The target is Fibronectin-binding protein from Maritimibacter sp.

Target sequence: MSRLFPALAFLLLATTYATAQSLAGQYDVWGRNLDGAAYEGTAEVRDDGRNVTIFWNTTAGVYSGTGARDGNLLLIDWGADYMVVYTVMDDGELHGTWADGYALDRLSPR

Starting nanobody, numbered sequentially rather than by an antibody scheme: QVQLVESGGGLVQAGGSLRLSCAASGSTVSIKNAGWYRQAPGKQRELVAAIFYDDYINYADSVKGRFTLSRDNAKNTVYLQMNSLKPEDTAVYYCNVFYNGSYWGQGTQVTVSS

Backbone model:
């Protein structure tokens, strides 16, 4: 005497999660100092998922800084009184200010 | 106060070599970042090579494989070994050092004859 149990077929939906694109790479730099003087150069960005490190090589000199990303906000401590604050743009550019908002810095992916 | 002493420039024939030095003096400064820049007459100053606190080195494409940047932390000195020199390398070479601010040397002339 067999008991027949109705089989319920469950459709398993495979979900894929988009991961945030790494900021790592080479960038063109252009910006403005506190006095409004323009500068340009290159930067390397390292991004290990927790920390972001930037190496700037500009006409104003060589600098480096380390910080963290929070969503589209990137805060970089480079040893000055004020951090560089970048917004991560949809096109992959980093648009930033430094010196308490009085100076500009933009990183464009190469 | 940080003072920079650049040396090692001069006149050399194409294919020759020069070694530039940039010695930082003054208190107990510990160089975080250092770079060599160059400026030819009528041109903008450009990066040649930079070394950072973690020994990461960035070279301009025009000098990769020919120039070697190094430092001696005990002497607070940064070196640029320039091999296979070309007339296009003719410029005034400037040392830039970051410690608690950015400091520039007075420049040293490199002239490469064809």
């Amino acid at each position: 005497m067999s008991r027949l149990f109705p089989a319920l077929a469950f459709l398993l939906l495979a979900t894929t999660y988009a991961t945030a694109q790494s900021l790592a790479g080479q960038y063109d730099v252009w910006g403005r100092n506190l006095d409004g003087a323009a500068y340009e150069g290159t930067a390397e960005v390292r991004d290990d998922g927790r920390n972001v490190t930037i190496f700037w090589n500009t006409t104003a000199g060589v600098y480096s800084g380390t910080g963290a990303r929070d969503g589209n906000l990137l805060l970089i401590d480079w040893g000055a009184d004020y951090m560089v604050v970048y917004t991560v743009m949809d096109d992959g550019e980093l648009h930033g200010t430094w010196a308490d908002g009085y100076a500009l810095d933009r990183l464009s992916p190469r | 106060q940080v003072q920079l002493v650049e040396s090692g420039g001069g006149l050399v024939q194409a294919g020759g070599s020069l070694r530039l030095s940039c010695a930082a003096s003054g208190s107990t400064v510990s160089i975080k970042n250092a770079g060599w820049y160059r400026q030819a007459p009528g041109k903008q100053r450009e990066l040649v090579a930079a070394i950072f606190y973690d020994d990461y080195i960035n070279y301009a494409d025009s000098v990769k494989g020919r120039f070697t940047l190094s430092r001696d932390n005990a002497k607070n000195t940064v070196y640029l070994q320039m091999n296979s020199l070309k007339p296009e390398d003719t410029a005034v070479y400037y040392c830039n050092v970051f410690y608690n601010g950015s400091y520039w040397g007075q420049g040293t002339q490199v002239t490469v004859s064809s």

All structures and effects described here are computed rather than measured, and each comparison rests on how a predictive model rates the interface.

## Candidate 1

The binder's F52, in CDR2, rests against the target's F55, N57 and V62. How does swapping F to A at position 52 affect affinity?

Result: Predicted affinity decreases sharply, and the starting design remains the running best. No reliable bound arrangement emerges, probably because a methyl group cannot fill the space left by the ring.

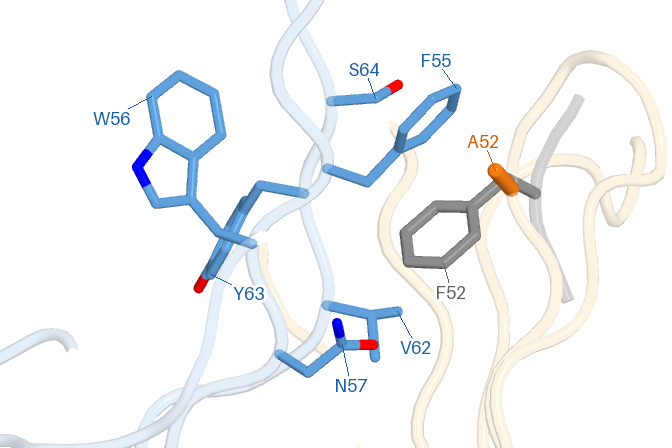
F to A at position 52, overlaid on the earlier pose, with the old side chain gray, the new one orange and target residues including F55, N57 and V62 blue. Dashes in these pictures mark polar contacts in a single prediction; the text counts only contacts that most of the models share.

## Candidate 2

The binder's Y56, also in CDR2, hydrogen-bonds to target E44 and lies against E44, R46 and F55. Would Y to D at position 56 be expected to raise or lower binding?

Result: Lower it greatly, by prediction, so the swap is dropped. The binder's placement becomes uncertain. Aspartate likely gives up the ring's packing while bringing a negative charge near the target's acidic E44.

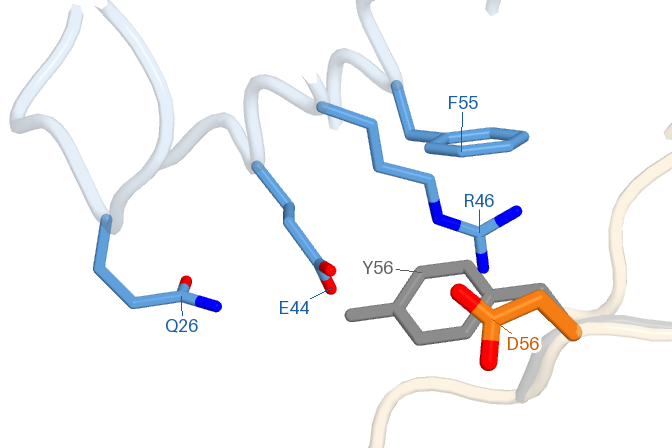
Y to D at position 56, overlaid on the earlier pose beside target E44, R46 and F55.

## Candidate 3

In CDR3, the binder's F98 leans on target Y63. Should the variant with F to Y at position 98 bind worse than the running best?

Result: No, it is predicted to bind better, and it becomes the running best. Y98 keeps the Y63 contact and adds a hydrogen bond to the backbone of target W78, a plausible source of the gain. Elsewhere, binder A50 now meets target V62, binder N58 hydrogen-bonds to target N57, and binder N33 loses its contact with V62.

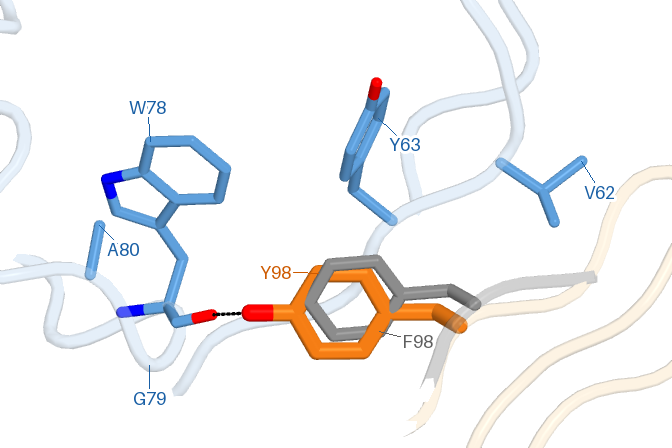
F to Y at position 98, with target Y63, W78 and G79.

## Candidate 4

The binder's G35, in CDR1, only grazes target V62. Does binding rise after G to A at position 35?

Result: No, predicted binding falls, and glycine stays. A35 does reach V62, but packing is lost between binder A50 and V62 and between binder Y56 and target E44. The added methyl may nudge the surfaces out of their better fit.

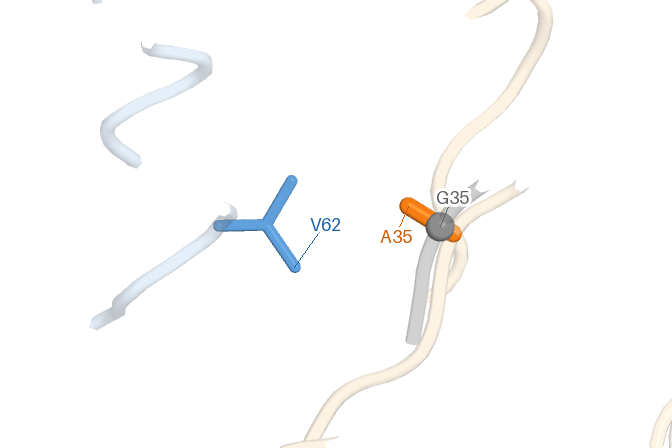
G to A at position 35, next to target V62.

## Candidate 5

The binder's Y53, in CDR2, lies against target F55 and S64. Is Y to H at position 53 an upgrade or a downgrade for binding?

Result: Neither; it is predicted to be a sideways move, and the running best keeps Y53. Histidine trades the packing for a hydrogen bond to S64, while binder K32 gains one to the backbone of target W78. These polar gains may roughly offset the loss.

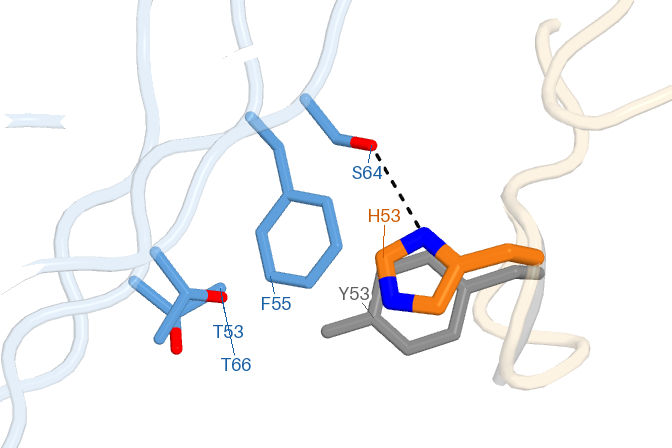
Y to H at position 53, with target T53, F55, S64 and T66.

## Candidate 6

In the running best, binder F52 touches target F55, N57, V62 and Y63. Is the effect of F to N at position 52 on affinity positive, negative or null?

Result: Strongly negative in the prediction, so the swap is set aside. No convincing complex forms. A small polar amide is probably a poor substitute for a ring among these mostly aromatic and nonpolar neighbors.

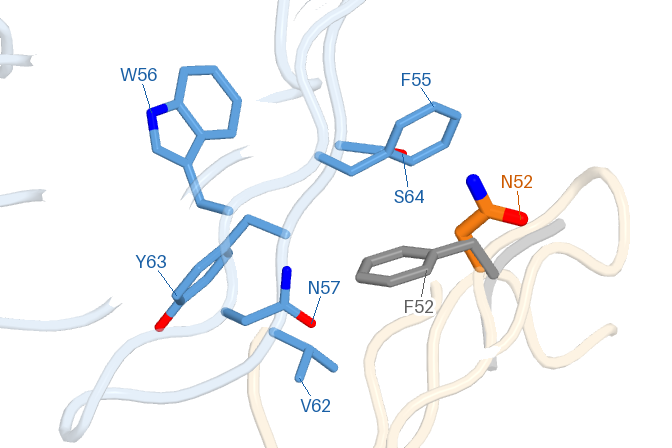
F to N at position 52, superimposed on the earlier pose with target F55, N57, V62 and Y63.

## Candidate 7

The binder's N33, in CDR1, hydrogen-bonds to S64 on a target strand. What does N to T at position 33 do to affinity?

Result: Computed affinity decreases steeply, and N33 is retained. The variant has no dependable placement on the target. Threonine can also form hydrogen bonds, but its shorter, branched side chain may not reach S64.

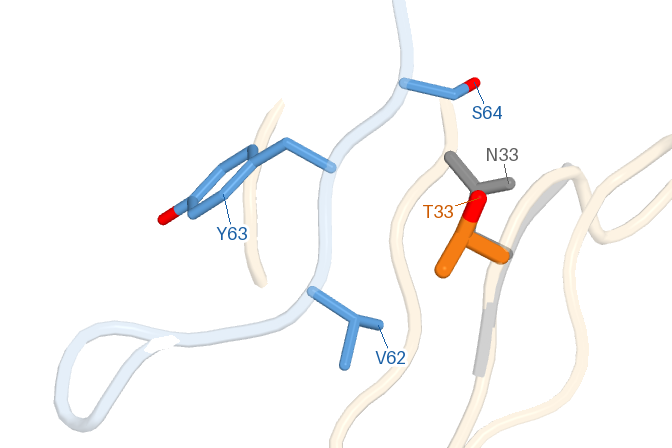
N to T at position 33, overlaid on the earlier pose near target V62, Y63 and S64.

## Candidate 8

The binder's D54, in CDR2, forms a salt bridge with target R46 and touches F55. Relative to the running best, would D to Y at position 54 raise or lower binding?

Result: It is expected to lower it by a wide margin, so D54 stays. The bound arrangement is left in doubt. Tyrosine lacks the charge that pairs with R46, and its bulk may be hard to accommodate.

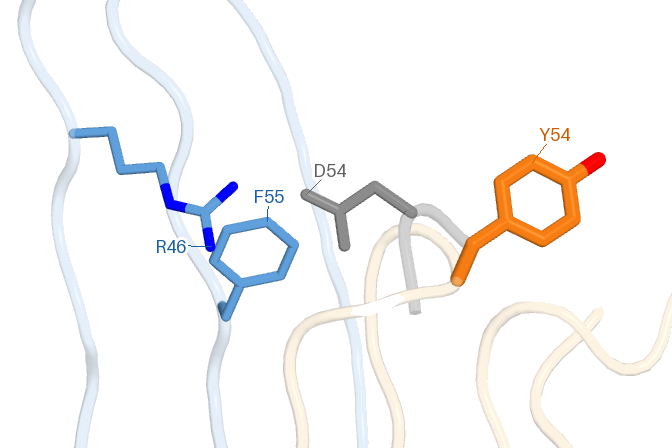
D to Y at position 54, superimposed on the earlier pose beside target R46 and F55.

## Candidate 9

The ring of binder F52 sits among target F55, N57, V62 and Y63. Should F to L at position 52 leave the binder worse off than the running best?

Result: Yes, predicted binding is far worse, and the swap is discarded. There is no trustworthy complex to inspect. Leucine is nonpolar too, which suggests that this site needs the flat surface of a ring as well as hydrophobicity.

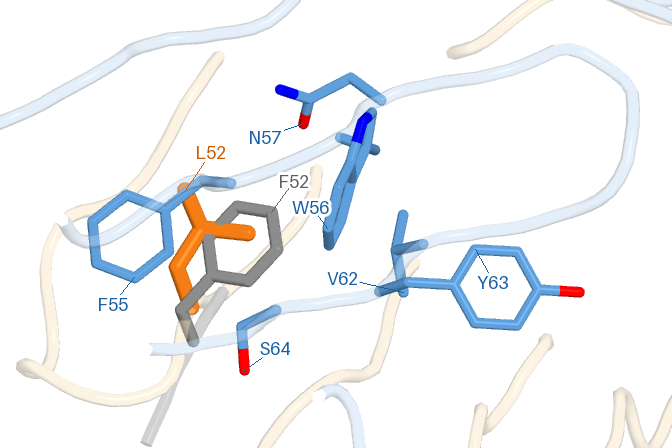
F to L at position 52, laid over the earlier pose with target F55, N57, V62 and Y63.

## Candidate 10

Binder Y56 lies against target E44 and F55 and hydrogen-bonds to E44. Does binding rise after Y to W at position 56?

Result: No, modelled binding falls sharply, and tyrosine stays. The binder finds no clear position on the target. Tryptophan is aromatic, but it is larger and has no hydroxyl, so it probably cannot reproduce tyrosine's fit against E44.

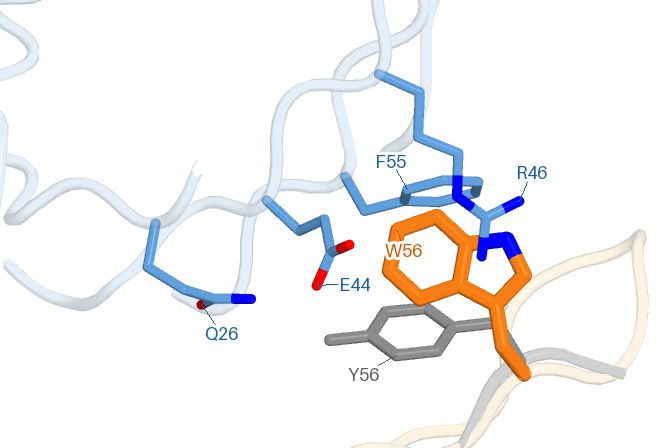
Y to W at position 56, overlaid on the earlier pose near target E44, R46 and F55.

## Candidate 11

The binder's N58, in CDR2, touches and hydrogen-bonds to target N57. For binding, is N to V at position 58 an upgrade or a downgrade?

Result: A large predicted downgrade, which leaves the running best unchanged. The modelled complex is too uncertain to read contacts from. Valine's side chain cannot hydrogen-bond, so losing the pairing between the two asparagines is a likely cause.

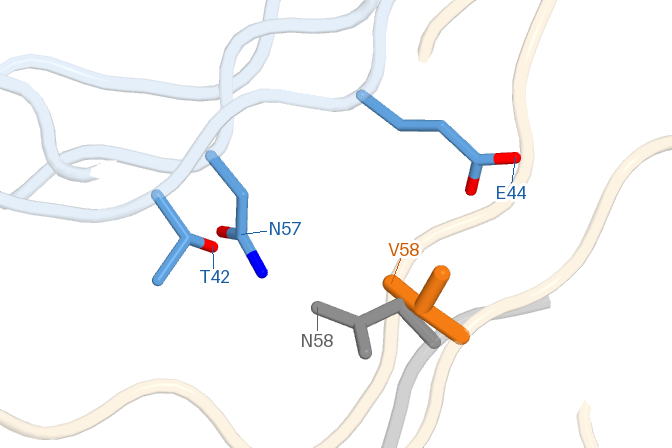
N to V at position 58, with target T42, E44 and N57.

## Candidate 12

Binder Y98 rests on target Y63 and hydrogen-bonds to the backbone of W78. Is the effect of Y to K at position 98 on affinity positive, negative or null?

Result: The computed effect is strongly negative, and Y98 is kept. No settled binding arrangement appears. Lysine can donate hydrogen bonds, but its flexible, charged chain probably cannot replace a ring against Y63.

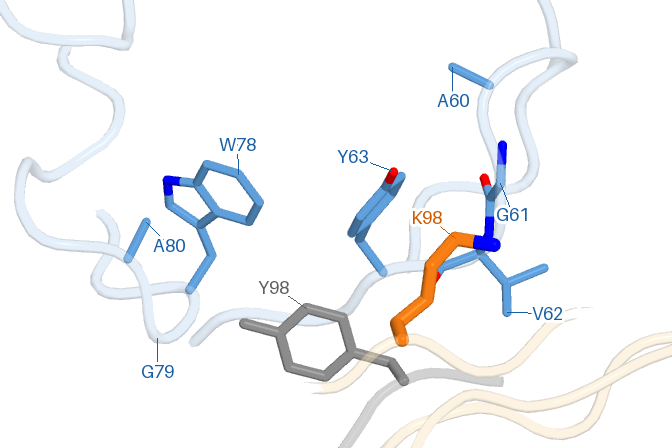
Y to K at position 98, laid over the earlier pose with target Y63, W78 and their neighbors.

## Candidate 13

Binder Y56 contacts target F55 and E44, with a hydrogen bond to the latter. How does Y to S at position 56 affect affinity?

Result: Predicted affinity decreases greatly, so the swap is not carried forward. The variant cannot be placed reliably. Serine keeps a hydroxyl, but without the ring it likely neither reaches E44 nor covers F55.

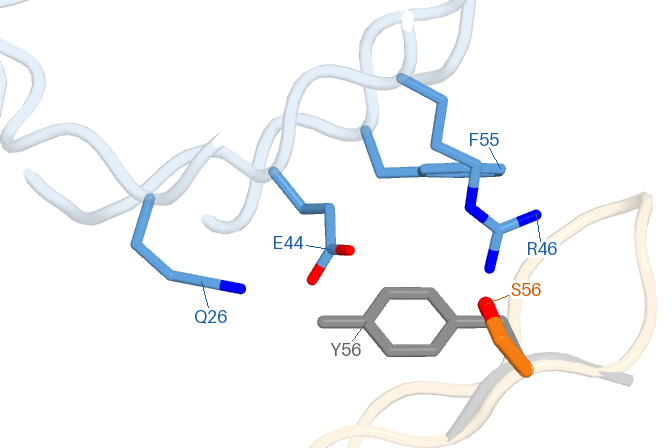
Y to S at position 56, superimposed on the earlier pose beside target E44, R46 and F55.

## Candidate 14

Binder Y98 spans from the side chain of target Y63 to the backbone of W78. Would Y to W at position 98 be expected to raise or lower binding?

Result: Lower it a great deal, by prediction, and the running best stands. The complex is too doubtful to assign new contacts. The site seems to suit a single six-membered ring, and tryptophan's fused rings may be too wide.

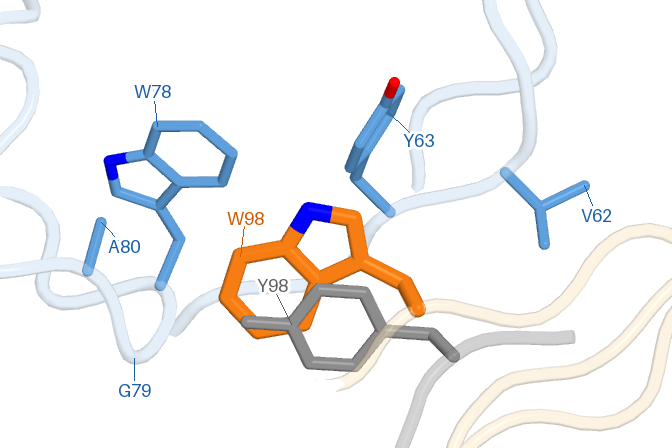
Y to W at position 98, with target Y63, W78, G79 and A80.

## Candidate 15

Binder F52 is in contact with target F55, N57, V62 and Y63. Should the variant with F to Y at position 52 bind worse than the running best?

Result: No, it is expected to bind better, and it becomes the running best, carrying both Y52 and Y98. Y52 still lies against F55 and Y63, though no longer N57 or V62, and hydrogen-bonds to the backbone of target W56. The likely benefit is a polar anchor added without giving up the ring.

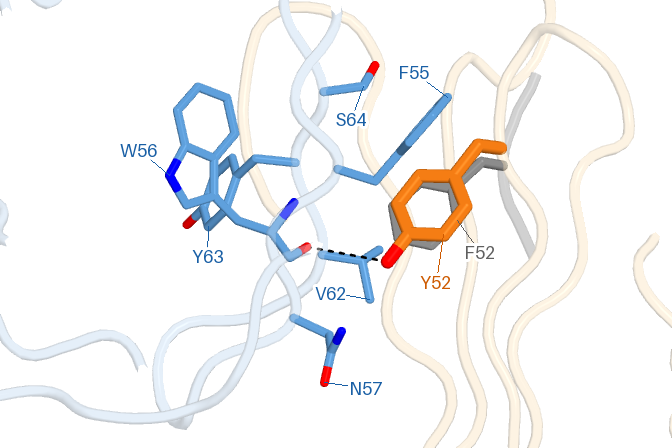
F to Y at position 52, with target F55, W56, V62 and Y63.

## Candidate 16

The binder's Y99, in CDR3, makes no consistent contact with the target. Does binding rise after Y to L at position 99?

Result: Yes, predicted binding rises, and L99 joins the running best. Leucine has no lasting target contact either, but neighboring binder Y98 now packs against target W78. The swap may help by adjusting how CDR3 sits, though the contacts do not establish this.

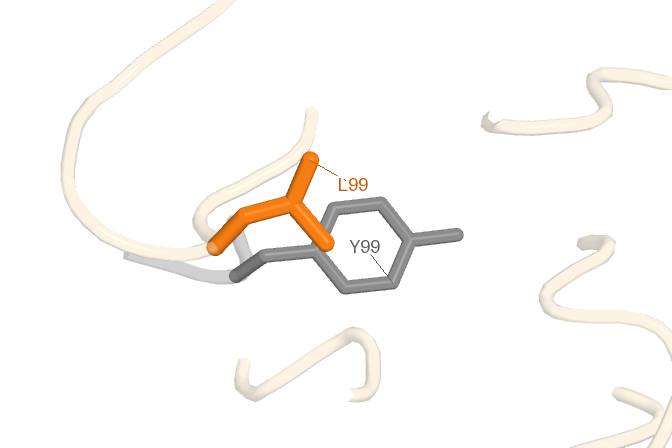
Y to L at position 99, with no target residue close enough to be drawn.

## Candidate 17

Binder Y52 lies against target F55 and Y63 and hydrogen-bonds to the backbone of W56. Is the effect of Y to R at position 52 on affinity positive, negative or null?

Result: Heavily negative, as modelled, so Y52 stays. No credible bound arrangement is found. Arginine probably loses the aromatic fit and places a charge among largely nonpolar side chains.

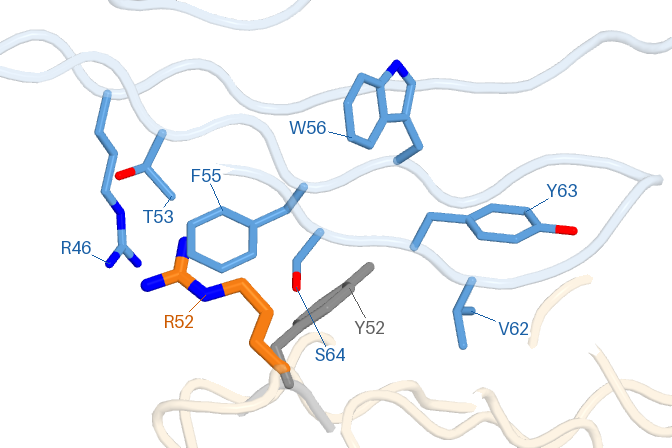
Y to R at position 52, overlaid on the earlier pose with target R46, F55, W56 and Y63.

## Candidate 18

Binder Y52 combines contacts to target F55 and Y63 with a hydrogen bond to the W56 backbone. Is Y to M at position 52 an upgrade or a downgrade for binding?

Result: A severe downgrade in the prediction, and the swap is dropped. The binder's position is unresolved. Methionine is fairly large and nonpolar, but its flexible chain likely cannot supply the flat surface that phenylalanine and tyrosine share.

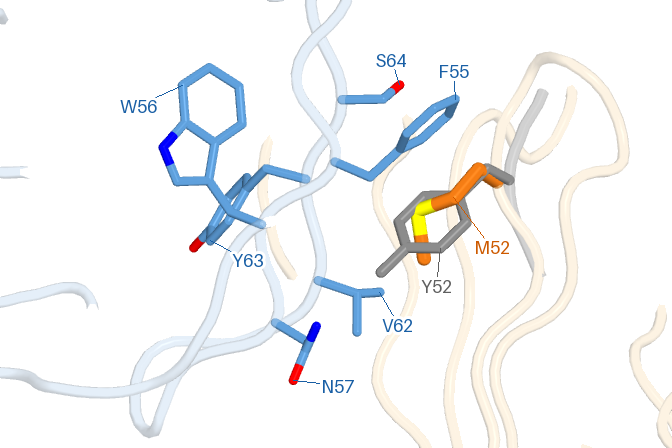
Y to M at position 52, laid over the earlier pose with target F55, W56 and Y63.

## Which design is best overall?

Candidate 16 is the best, carrying F to Y at position 52, F to Y at position 98 and Y to L at position 99. It is predicted to bind far better than the starting design, with moderate confidence in its modelled interface.

Final sequence: QVQLVESGGGLVQAGGSLRLSCAASGSTVSIKNAGWYRQAPGKQRELVAAIYYDDYINYADSVKGRFTLSRDNAKNTVYLQMNSLKPEDTAVYYCNVYLNGSYWGQGTQVTVSS

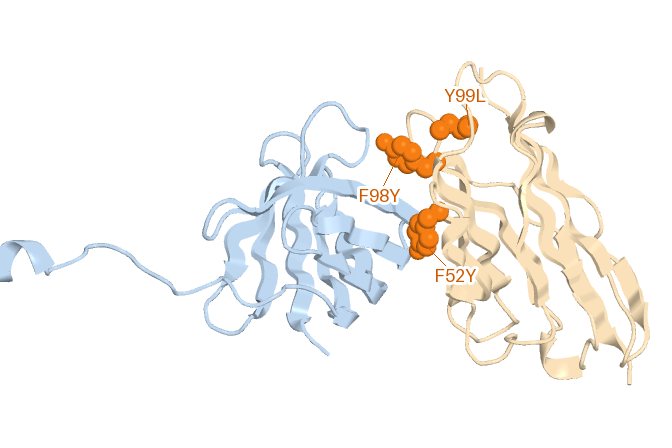
The whole final complex, with the target pale blue, the binder pale orange and the swapped side chains at positions 52, 98 and 99 as orange spheres.

## What does this target want from a binder?

The predictions favor six-membered aromatic rings against the target's strand residues F55 and Y63. Tyrosine does best at binder positions 52 and 98, followed by phenylalanine. At both sites, tyrosine arrives with a hydrogen bond to the target's backbone. In the final model Y52 keeps its bond to W56, whereas Y98 shows only packing, against Y63 and W78.

They also favor keeping the binder's polar partners: acidic D54 for target R46, Y56 for target E44, and N33 for target S64. Binder N58 is preferred to valine, although it is not among the final model's contacts. Position 53 accepts histidine about as well as tyrosine, and leucine is preferred to tyrosine at position 99, apparently for indirect reasons.

In the final model, binder K32, Y37 and N96 also hydrogen-bond to the target's backbone, while binder L47, A50, S102 and W104 add packing. No candidate varies these positions, so their preferences are unknown.

The predictions argue against nonaromatic side chains at binder positions 52, 56 and 98, tryptophan at 56 or 98, threonine at 33, tyrosine at 54, and even one added methyl group at G35.